User: A loop glutamine on the target, an acetyltransferase from Pseudomonadota, sits where the CDRs of this nanobody converge.

Target: MKSLLLLGGGGHCHACIDVIEAEAMYRIAGIIQPPADGMESILGYQILGSDEDLPSLLTQIPLALITVGQIKSPETRKRLFSIIKKNGGQLPVVKSPDAYCSRHATLGEGTILMHGSLINANACIGENCIINSHALIEHDARVAAHCHVSTGARINGGVSISEGCFIGSGAVIREGVEIGSGAIIGAGQIVMRDVPSGQIVRHRYD

Starting nanobody: QVQLQESGGGLVQAGGSLRLSCAASGSSIKDLNVGWYRQAPGKQREFVAISLVDIEVTAGSVKGRFTISRDNAKNTVYLQMNSLEPEDTAVYYCNVNKDKENYWGQGTQVTVSA

A model of the two together, with the target as the first chain:
Amino acid sequence: MKSLLLLGGGGHCHACIDVIEAEAMYRIAGIIQPPADGMESILGYQILGSDEDLPSLLTQIPLALITVGQIKSPETRKRLFSIIKKNGGQLPVVKSPDAYCSRHATLGEGTILMHGSLINANACIGENCIINSHALIEHDARVAAHCHVSTGARINGGVSISEGCFIGSGAVIREGVEIGSGAIIGAGQIVMRDVPSGQIVRHRYD
Amino acid sequence: QVQLQESGGGLVQAGGSLRLSCAASGSSIKDLNVGWYRQAPGKQREFVAISLVDIEVTAGSVKGRFTISRDNAKNTVYLQMNSLEPEDTAVYYCNVNKDKENYWGQGTQVTVSA
């Protein structure tokens, strides 16, 4: 069983740990994050250092998963991905045993499929994505690198999501819609037409 | 409940060697991750090395100089410290995580003189 280094120790890391333990393909070596008062372990796993220690640690533990979450910006996850690759590290795909991934779909390096997610035929998911619990990625959809498709989101057939997007919990993206890079789709939104790069789509309660 | 006792610290000249021991009781360490951390005066505690059941990992600052090993029959983990430098002066702590609880020893002082 190969050892896996986790980058980031917040709440998303807790959820990732549960998926990794359920998949049972990797032994968690430890967690990388900045020092914090009173935090010496996370769910029984030790902190092995911070980002500065990655070059040395990756020579000893070449497999890593980014366990930092993503809501407003992909930049932290993108930076960590670059550091891992620059230092010769590899990011396996991690899949919950409760996720369904069609054998006709493709998944990029470092992407995680959380519990109950479904990736349908001919879907293409890029690198370093979070496909969160109960998210649905329908046939022929494309999700580019560094995206977070959040809990229960429905990405309908043929949808195209560009790099660095956040698709909020329970959002529904109509078949064939194109979402521009860096867009943020709020929870529960129903998106019926293309979204420009960088746009934030949310409820108008203010 | 795990109890940890460090030993082997002391005063040593730069370039010298020391071997620290961490004896565990109350639980077998056979299937546990056992680590070494250190804290110098005025600094935060930092990772030194960890024995993960089947693999040993060391911090970059001590790579090539420090080696962690374990003896499951004696329920003990060792830290061999070679080519010691004054910057290695610190209190060294043994640590284990078991059942989501974090156990630490009392620490052993290592002082490296120029």
């Amino acid at each position: 069983m190969k050892s896996l280094l986790l980058l980031g120790g917040g709440g998303h890391c807790h959820a990732c740990i549960d998926v990794i333990e359920a998949e049972a393909m990797y032994r968690i070596a430890g967690i990388i994050q900045p020092p914090a008062d009173g935090m010496e372990s996370i769910l029984g796993y030790q902190i092995l250092g911070s980002d500065e220690d990655l070059p040395s640690l990756l020579t000893q533990i070449p497999l890593a998963l980014i366990t930092v979450g993503q809501i407003k910006s992909p930049e932290t996850r993108k930076r960590l991905f670059s550091i891992i690759k620059k230092n010769g590290g590899q990011l396996p795909v991690v899949k919950s045993p409760d996720a369904y991934c069609s054998r006709h779909a493709t998944l990029g390096e470092g992407t995680i499929l959380m519990h109950g997610s479904l990736i349908n035929a001919n879907a293409c998911i890029g690198e370093n994505c979070i496909i969160n619990s109960h998210a649905l990625i329908e046939h022929d959809a494309r999700v580019a690198a560094h995206c977070h498709v959040s809990t229960g989101a429905r990405i309908n057939g043929g949808v195209s999501i560009s790099e660095g997007c956040f698709i909020g919990s329970g959002a529904v993206i109509r078949e064939g819609v194109e979402i521009g890079s860096g867009a943020i789709i709020g929870a529960g939104q129903i998106v019926m037409r293309d979204v420009p790069s960088g746009q934030i789509v949310r409820h108008r309660y203010d | 409940q795990v109890q940890l006792q460090e030993s082997g610290g002391g005063l040593v000249q730069a370039g010298g060697s020391l071997r620290l021991s961490c004896a565990a009781s109350g639980s077998s360490i056979k299937d546990l991750n056992v680590g070494w951390y250190r804290q110098a005066p005025g600094k935060q505690r930092e990772f030194v090395a960890i024995s993960l059941v089947d693999i040993e990992v060391t911090a970059g600052s001590v790579k090539g100089r420090f080696t962690i090993s374990r003896d499951n029959a004696k329920n003990t983990v060792y830290l061999q410290m070679n080519s010691l430098e004054p910057e290695d002066t610190a209190v060294y702590y043994c640590n284990v995580n078991k059942d989501k609880e974090n156990y630490w020893g009392q620490g052993t002082q290592v002082t490296v003189s120029a």

How do they meet?

Advisor: That glutamine is Q46, numbering each chain sequentially rather than by an antibody scheme. Binder N33, I50, N95 and N97 surround it. All structures and outcomes here are computed, with no binder made or assayed. Each step is compared with the reference, the best design so far.

User: Binder N97 in CDR3 hydrogen-bonds to target S41 and rests against G44 and Q46. What does N97→V do?

Advisor: It is predicted to strengthen binding and becomes the reference. Valine gives up the hydrogen bond but still covers target G44 and Q46, suggesting that nonpolar packing matters more here.

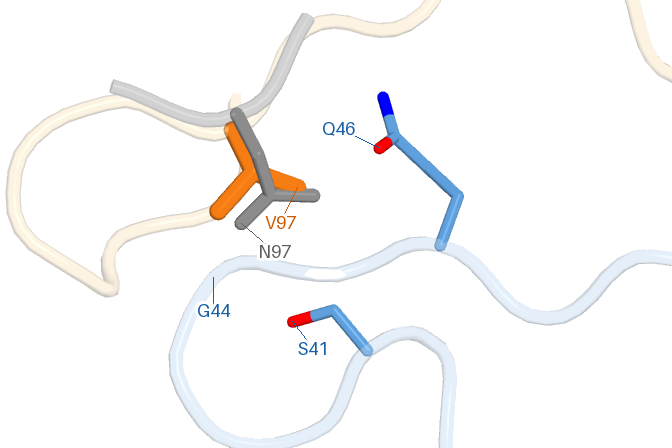
N97→V beside target S41, G44 and Q46, with the old side chain gray, the new one orange and target residues blue. The close-ups each come from a single predicted structure, whose polar contacts are dashed; only those that persist from model to model count as bonds in the text.

User: And I50→F + N102→Y? In CDR2, I50 lies against target Q46 and L48; in CDR3, N102 hydrogen-bonds to target S41.

Advisor: The modelled interface deteriorates sharply. Phenylalanine keeps the same partners, while tyrosine meets target E40, S41 and Q46 and bonds to the I47 backbone. Binder N33 loses its backbone hydrogen bond to target Q46, perhaps through crowding by either ring.

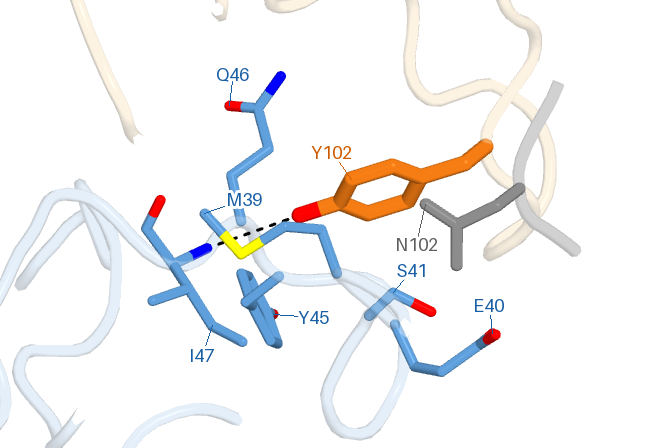
N102→Y with target M39, E40, S41, Y45, Q46 and I47.

User: Binder L52 in CDR2 sits against target A29. How does L52→P fare?

Advisor: It is predicted to be very harmful. Proline still touches target A29, but binder N33 loses its bond to target Q46. The constrained backbone may shift neighboring loops.

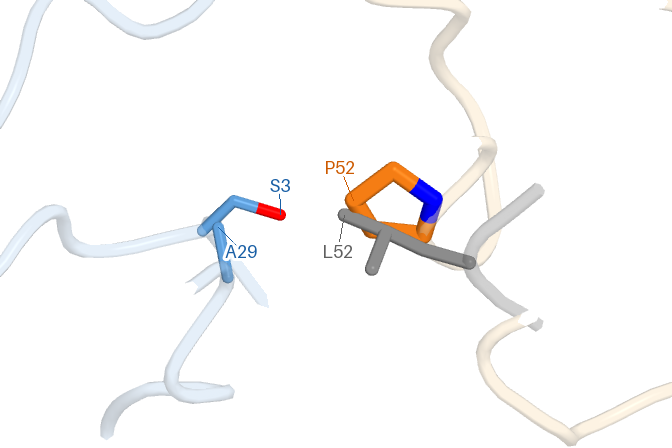
L52→P with target S3 and A29.

User: What about replacing that leucine in L52→D + K100→V? CDR3's K100 only grazes target L43 and G44.

Advisor: This is computed to be strongly unfavorable. Aspartate forms a salt bridge with target R27, and valine remains peripheral. Binder N33 and I50 lose target Q46, and binder Y37 loses its bond to the target's I47 backbone. Losing leucine's packing is a plausible cause, though not isolated.

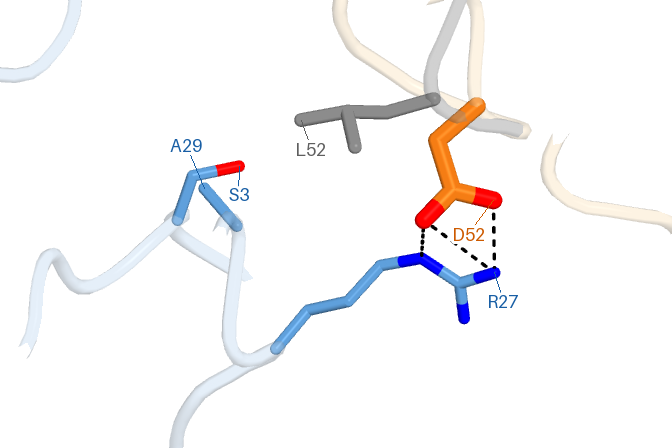
L52→D with target S3, R27 and A29.

User: In CDR2, E56 brushes target Q60, and T58 makes a backbone hydrogen bond to it. What happens with E56→V + T58→N?

Advisor: The pair is predicted to weaken binding. Both contacts persist, so they do not explain the decline.

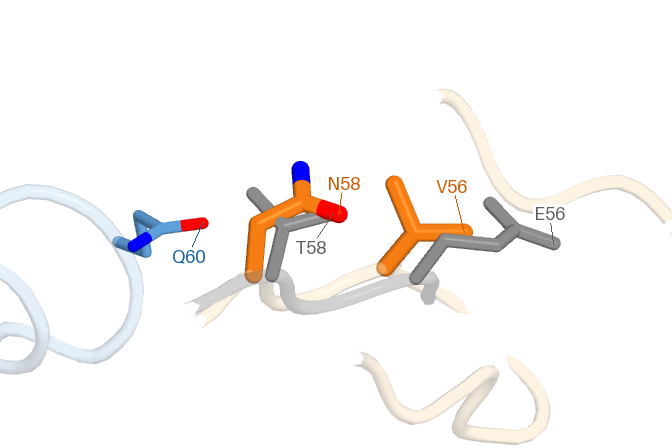
E56→V + T58→N with target Q60.

User: Binder V57, between those positions, nestles against target Q60 and I61. What does V57→D do?

Advisor: Predicted binding weakens greatly. Aspartate bonds to target S56 and touches L57 and Q60, but binder I50, L52 and T58 lose their contacts with target Q46, A29 and Q60, respectively. A charge in this partly nonpolar spot probably displaces CDR2.

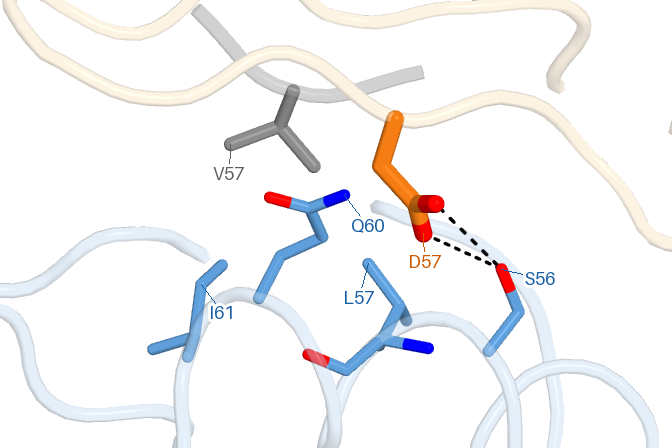
V57→D with target S56, L57, Q60 and I61.

User: And V53→P + I55→L in CDR2? V53 has no lasting target contact, while I55 skims target S3.

Advisor: The modelled interface improves, and both substitutions join V97 in the reference. Proline lightly touches target R27, leucine brushes target S3, Q60 and I61, and binder Y37 gains packing against target M39. The loop may adopt a better shape, but neither substitution can be credited alone.

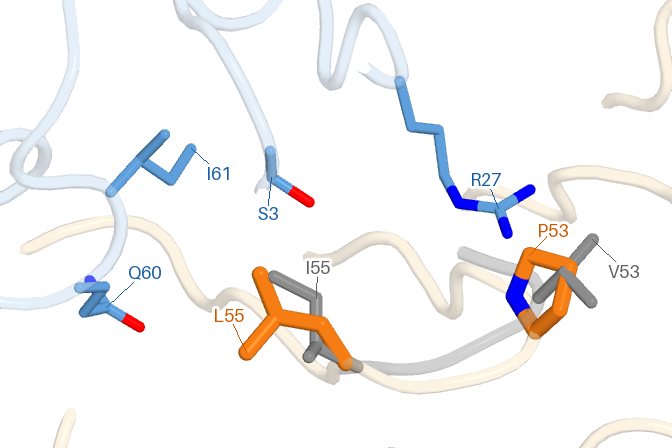
V53→P + I55→L with target S3, R27, Q60 and I61.

User: CDR1's N33 makes that backbone bond to target Q46. What follows from N33→D?

Advisor: It is computed to be highly unfavorable. Aspartate trades the bond for a salt bridge with target R27, while binder Y37 leaves target M39 and bonds to Q46. The charge may draw CDR1 out of position.

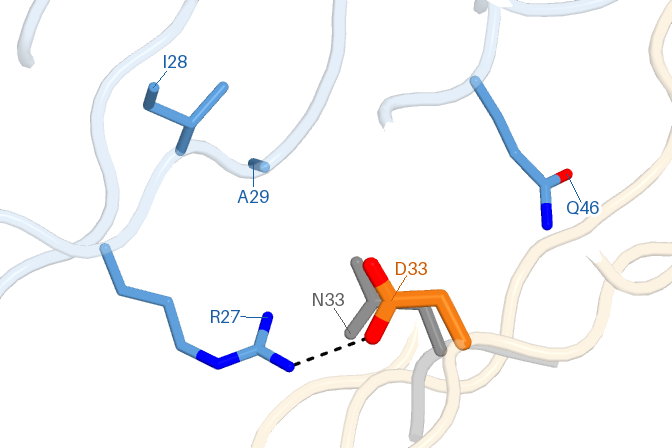
N33→D with target R27, I28, A29 and Q46.

User: What about V57→F, at the binder valine against target Q60 and I61?

Advisor: It is predicted to weaken binding substantially. Phenylalanine keeps those partners and adds target L48 and L57, so contacts alone do not explain it. Together with the aspartate result, this suggests a spot suited to something small and nonpolar.

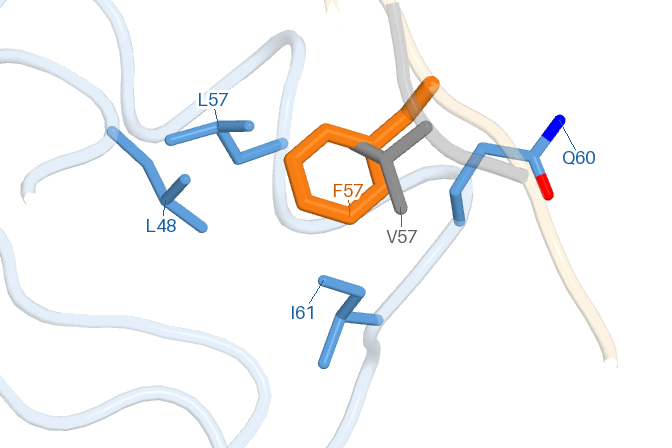
V57→F with target L48, L57, Q60 and I61.

User: Binder E56 grazes target Q60, and binder V97 covers target G44 and Q46. How does E56→M + V97→I compare?

Advisor: The pair is predicted to be harmless but no better, so the reference stays. Methionine remains marginal at target Q60, and isoleucine adds target Y45. A slightly larger branched hydrophobe apparently fits.

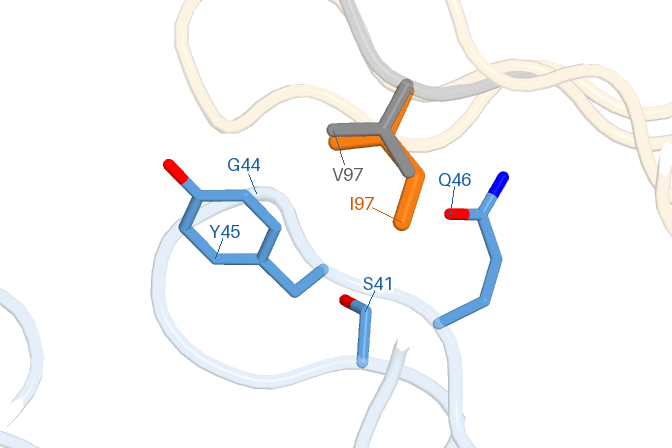
V97→I with target S41, G44, Y45 and Q46.

User: And E56→W + V97→Q, starting from those same contacts?

Advisor: Here the modelled interface deteriorates badly. Tryptophan hardly reaches target Q60, and glutamine meets target G44 and Y45 but not Q46, which also loses its bond with binder N33. Polarity at 97 may be responsible, although tryptophan could contribute.

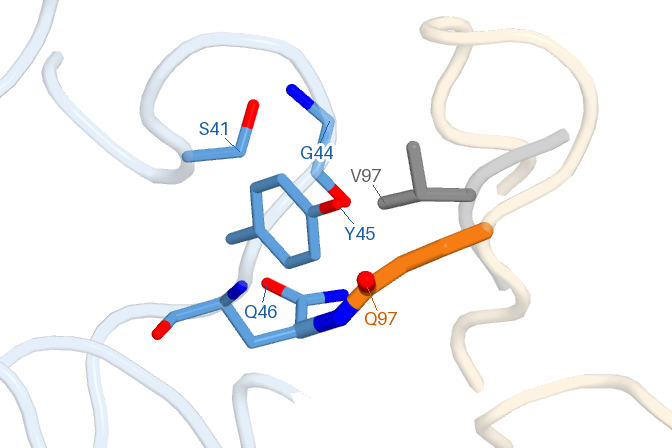
V97→Q with target S41, G44, Y45 and Q46.

User: CDR1's V34 has no stable target partner, while binder I50 contacts target Q46 and L48. What does V34→N + I50→T do?

Advisor: It is predicted to be very harmful. Neither new residue holds a target contact, and binder N33 switches from target Q46 to the I28 backbone. Threonine may be too short and polar, or asparagine may disturb the nanobody's core.

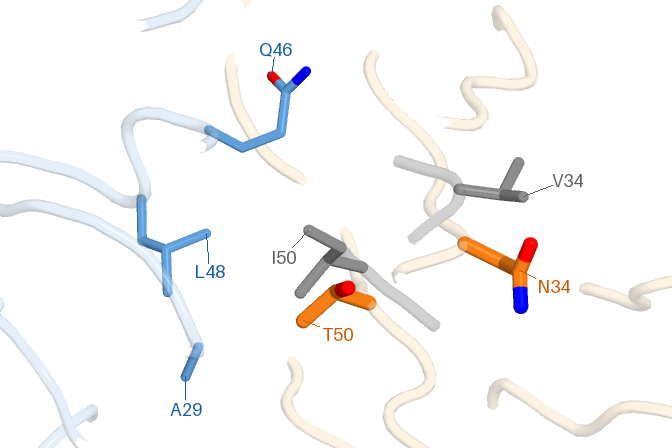
V34→N + I50→T with target A29, Q46 and L48.

User: What about N33→G + V97→N? Both old residues contact target Q46, and the valine also covers target G44.

Advisor: A large loss of binding is predicted. Glycine has no steady target partner, asparagine bonds to the target's G44 backbone, and binder I50 loses target Q46 and L48. The cluster around Q46 seems to loosen, through either substitution or both.

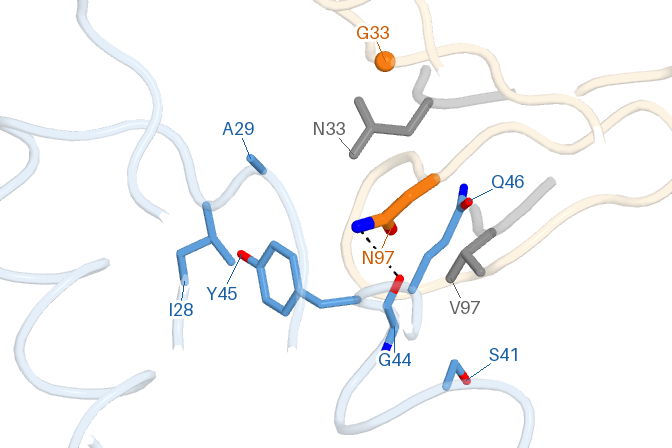
N33→G + V97→N with target I28, A29, S41, G44, Y45 and Q46.

User: Binder G35 in CDR1 makes no consistent target contact. How does G35→D fare?

Advisor: It is computed to be strongly unfavorable. Aspartate hydrogen-bonds to target Q46, but binder N33 and I50 lose their hold on that residue. Glycine probably leaves room that this arrangement needs.

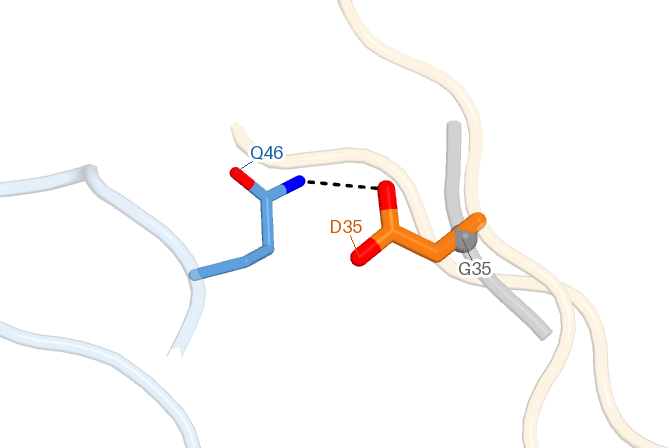
G35→D with target Q46.

User: In the reference, CDR3's K100 skims target L43 and G44, and its N102 only brushes target E40 and S41. What does K100→L + N102→D do?

Advisor: The pair is predicted to be helpful and enters the reference. Leucine settles against target L43, aspartate hydrogen-bonds to target S41 and its backbone, and binder V97 also reaches S41. Together these gains presumably outweigh placing aspartate near the negative charge of target E40.

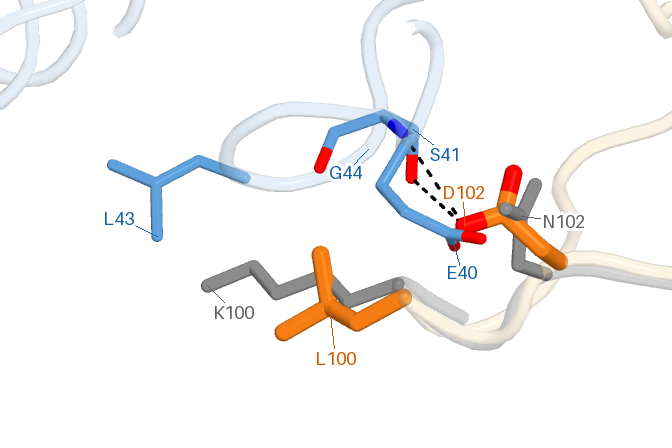
K100→L + N102→D with target E40, S41, L43 and G44.

User: Which design is best overall?

Advisor: The one carrying N97→V + V53→P + I55→L + K100→L + N102→D. It is predicted to bind far better than the start, with a confidently modelled interface.

Its sequence: QVQLQESGGGLVQAGGSLRLSCAASGSSIKDLNVGWYRQAPGKQREFVAISLPDLEVTAGSVKGRFTISRDNAKNTVYLQMNSLEPEDTAVYYCNVVKDLEDYWGQGTQVTVSA

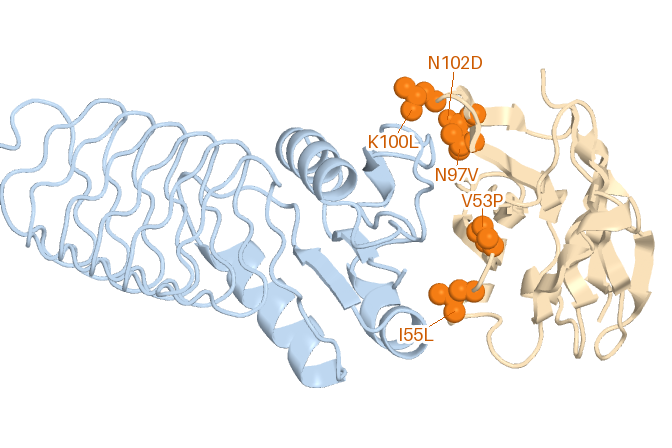
The final complex, with the target pale blue, the binder pale orange and side chains that differ from the start as orange spheres.

User: What does this target want from a binder?

Advisor: The predictions favor an intact cluster around target Q46: hydrogen bonds from binder N33 and N95, branched nonpolar side chains at 50 and 97, and glycine at 35. They also favor leucine at 52 against target A29 and a compact valine at 57 against target Q60 and I61. Binder Y37, F47 and D54 provide support at target I47, L48 and R27, respectively.

At the edges, binder P53 with L55, and L100 with D102, are favored as pairs. The predictions argue against aspartate at binder 33, 35 or 57, proline at 52 and phenylalanine at 57, and against gaining a salt bridge or hydrogen bond at the expense of the existing contacts around target Q46.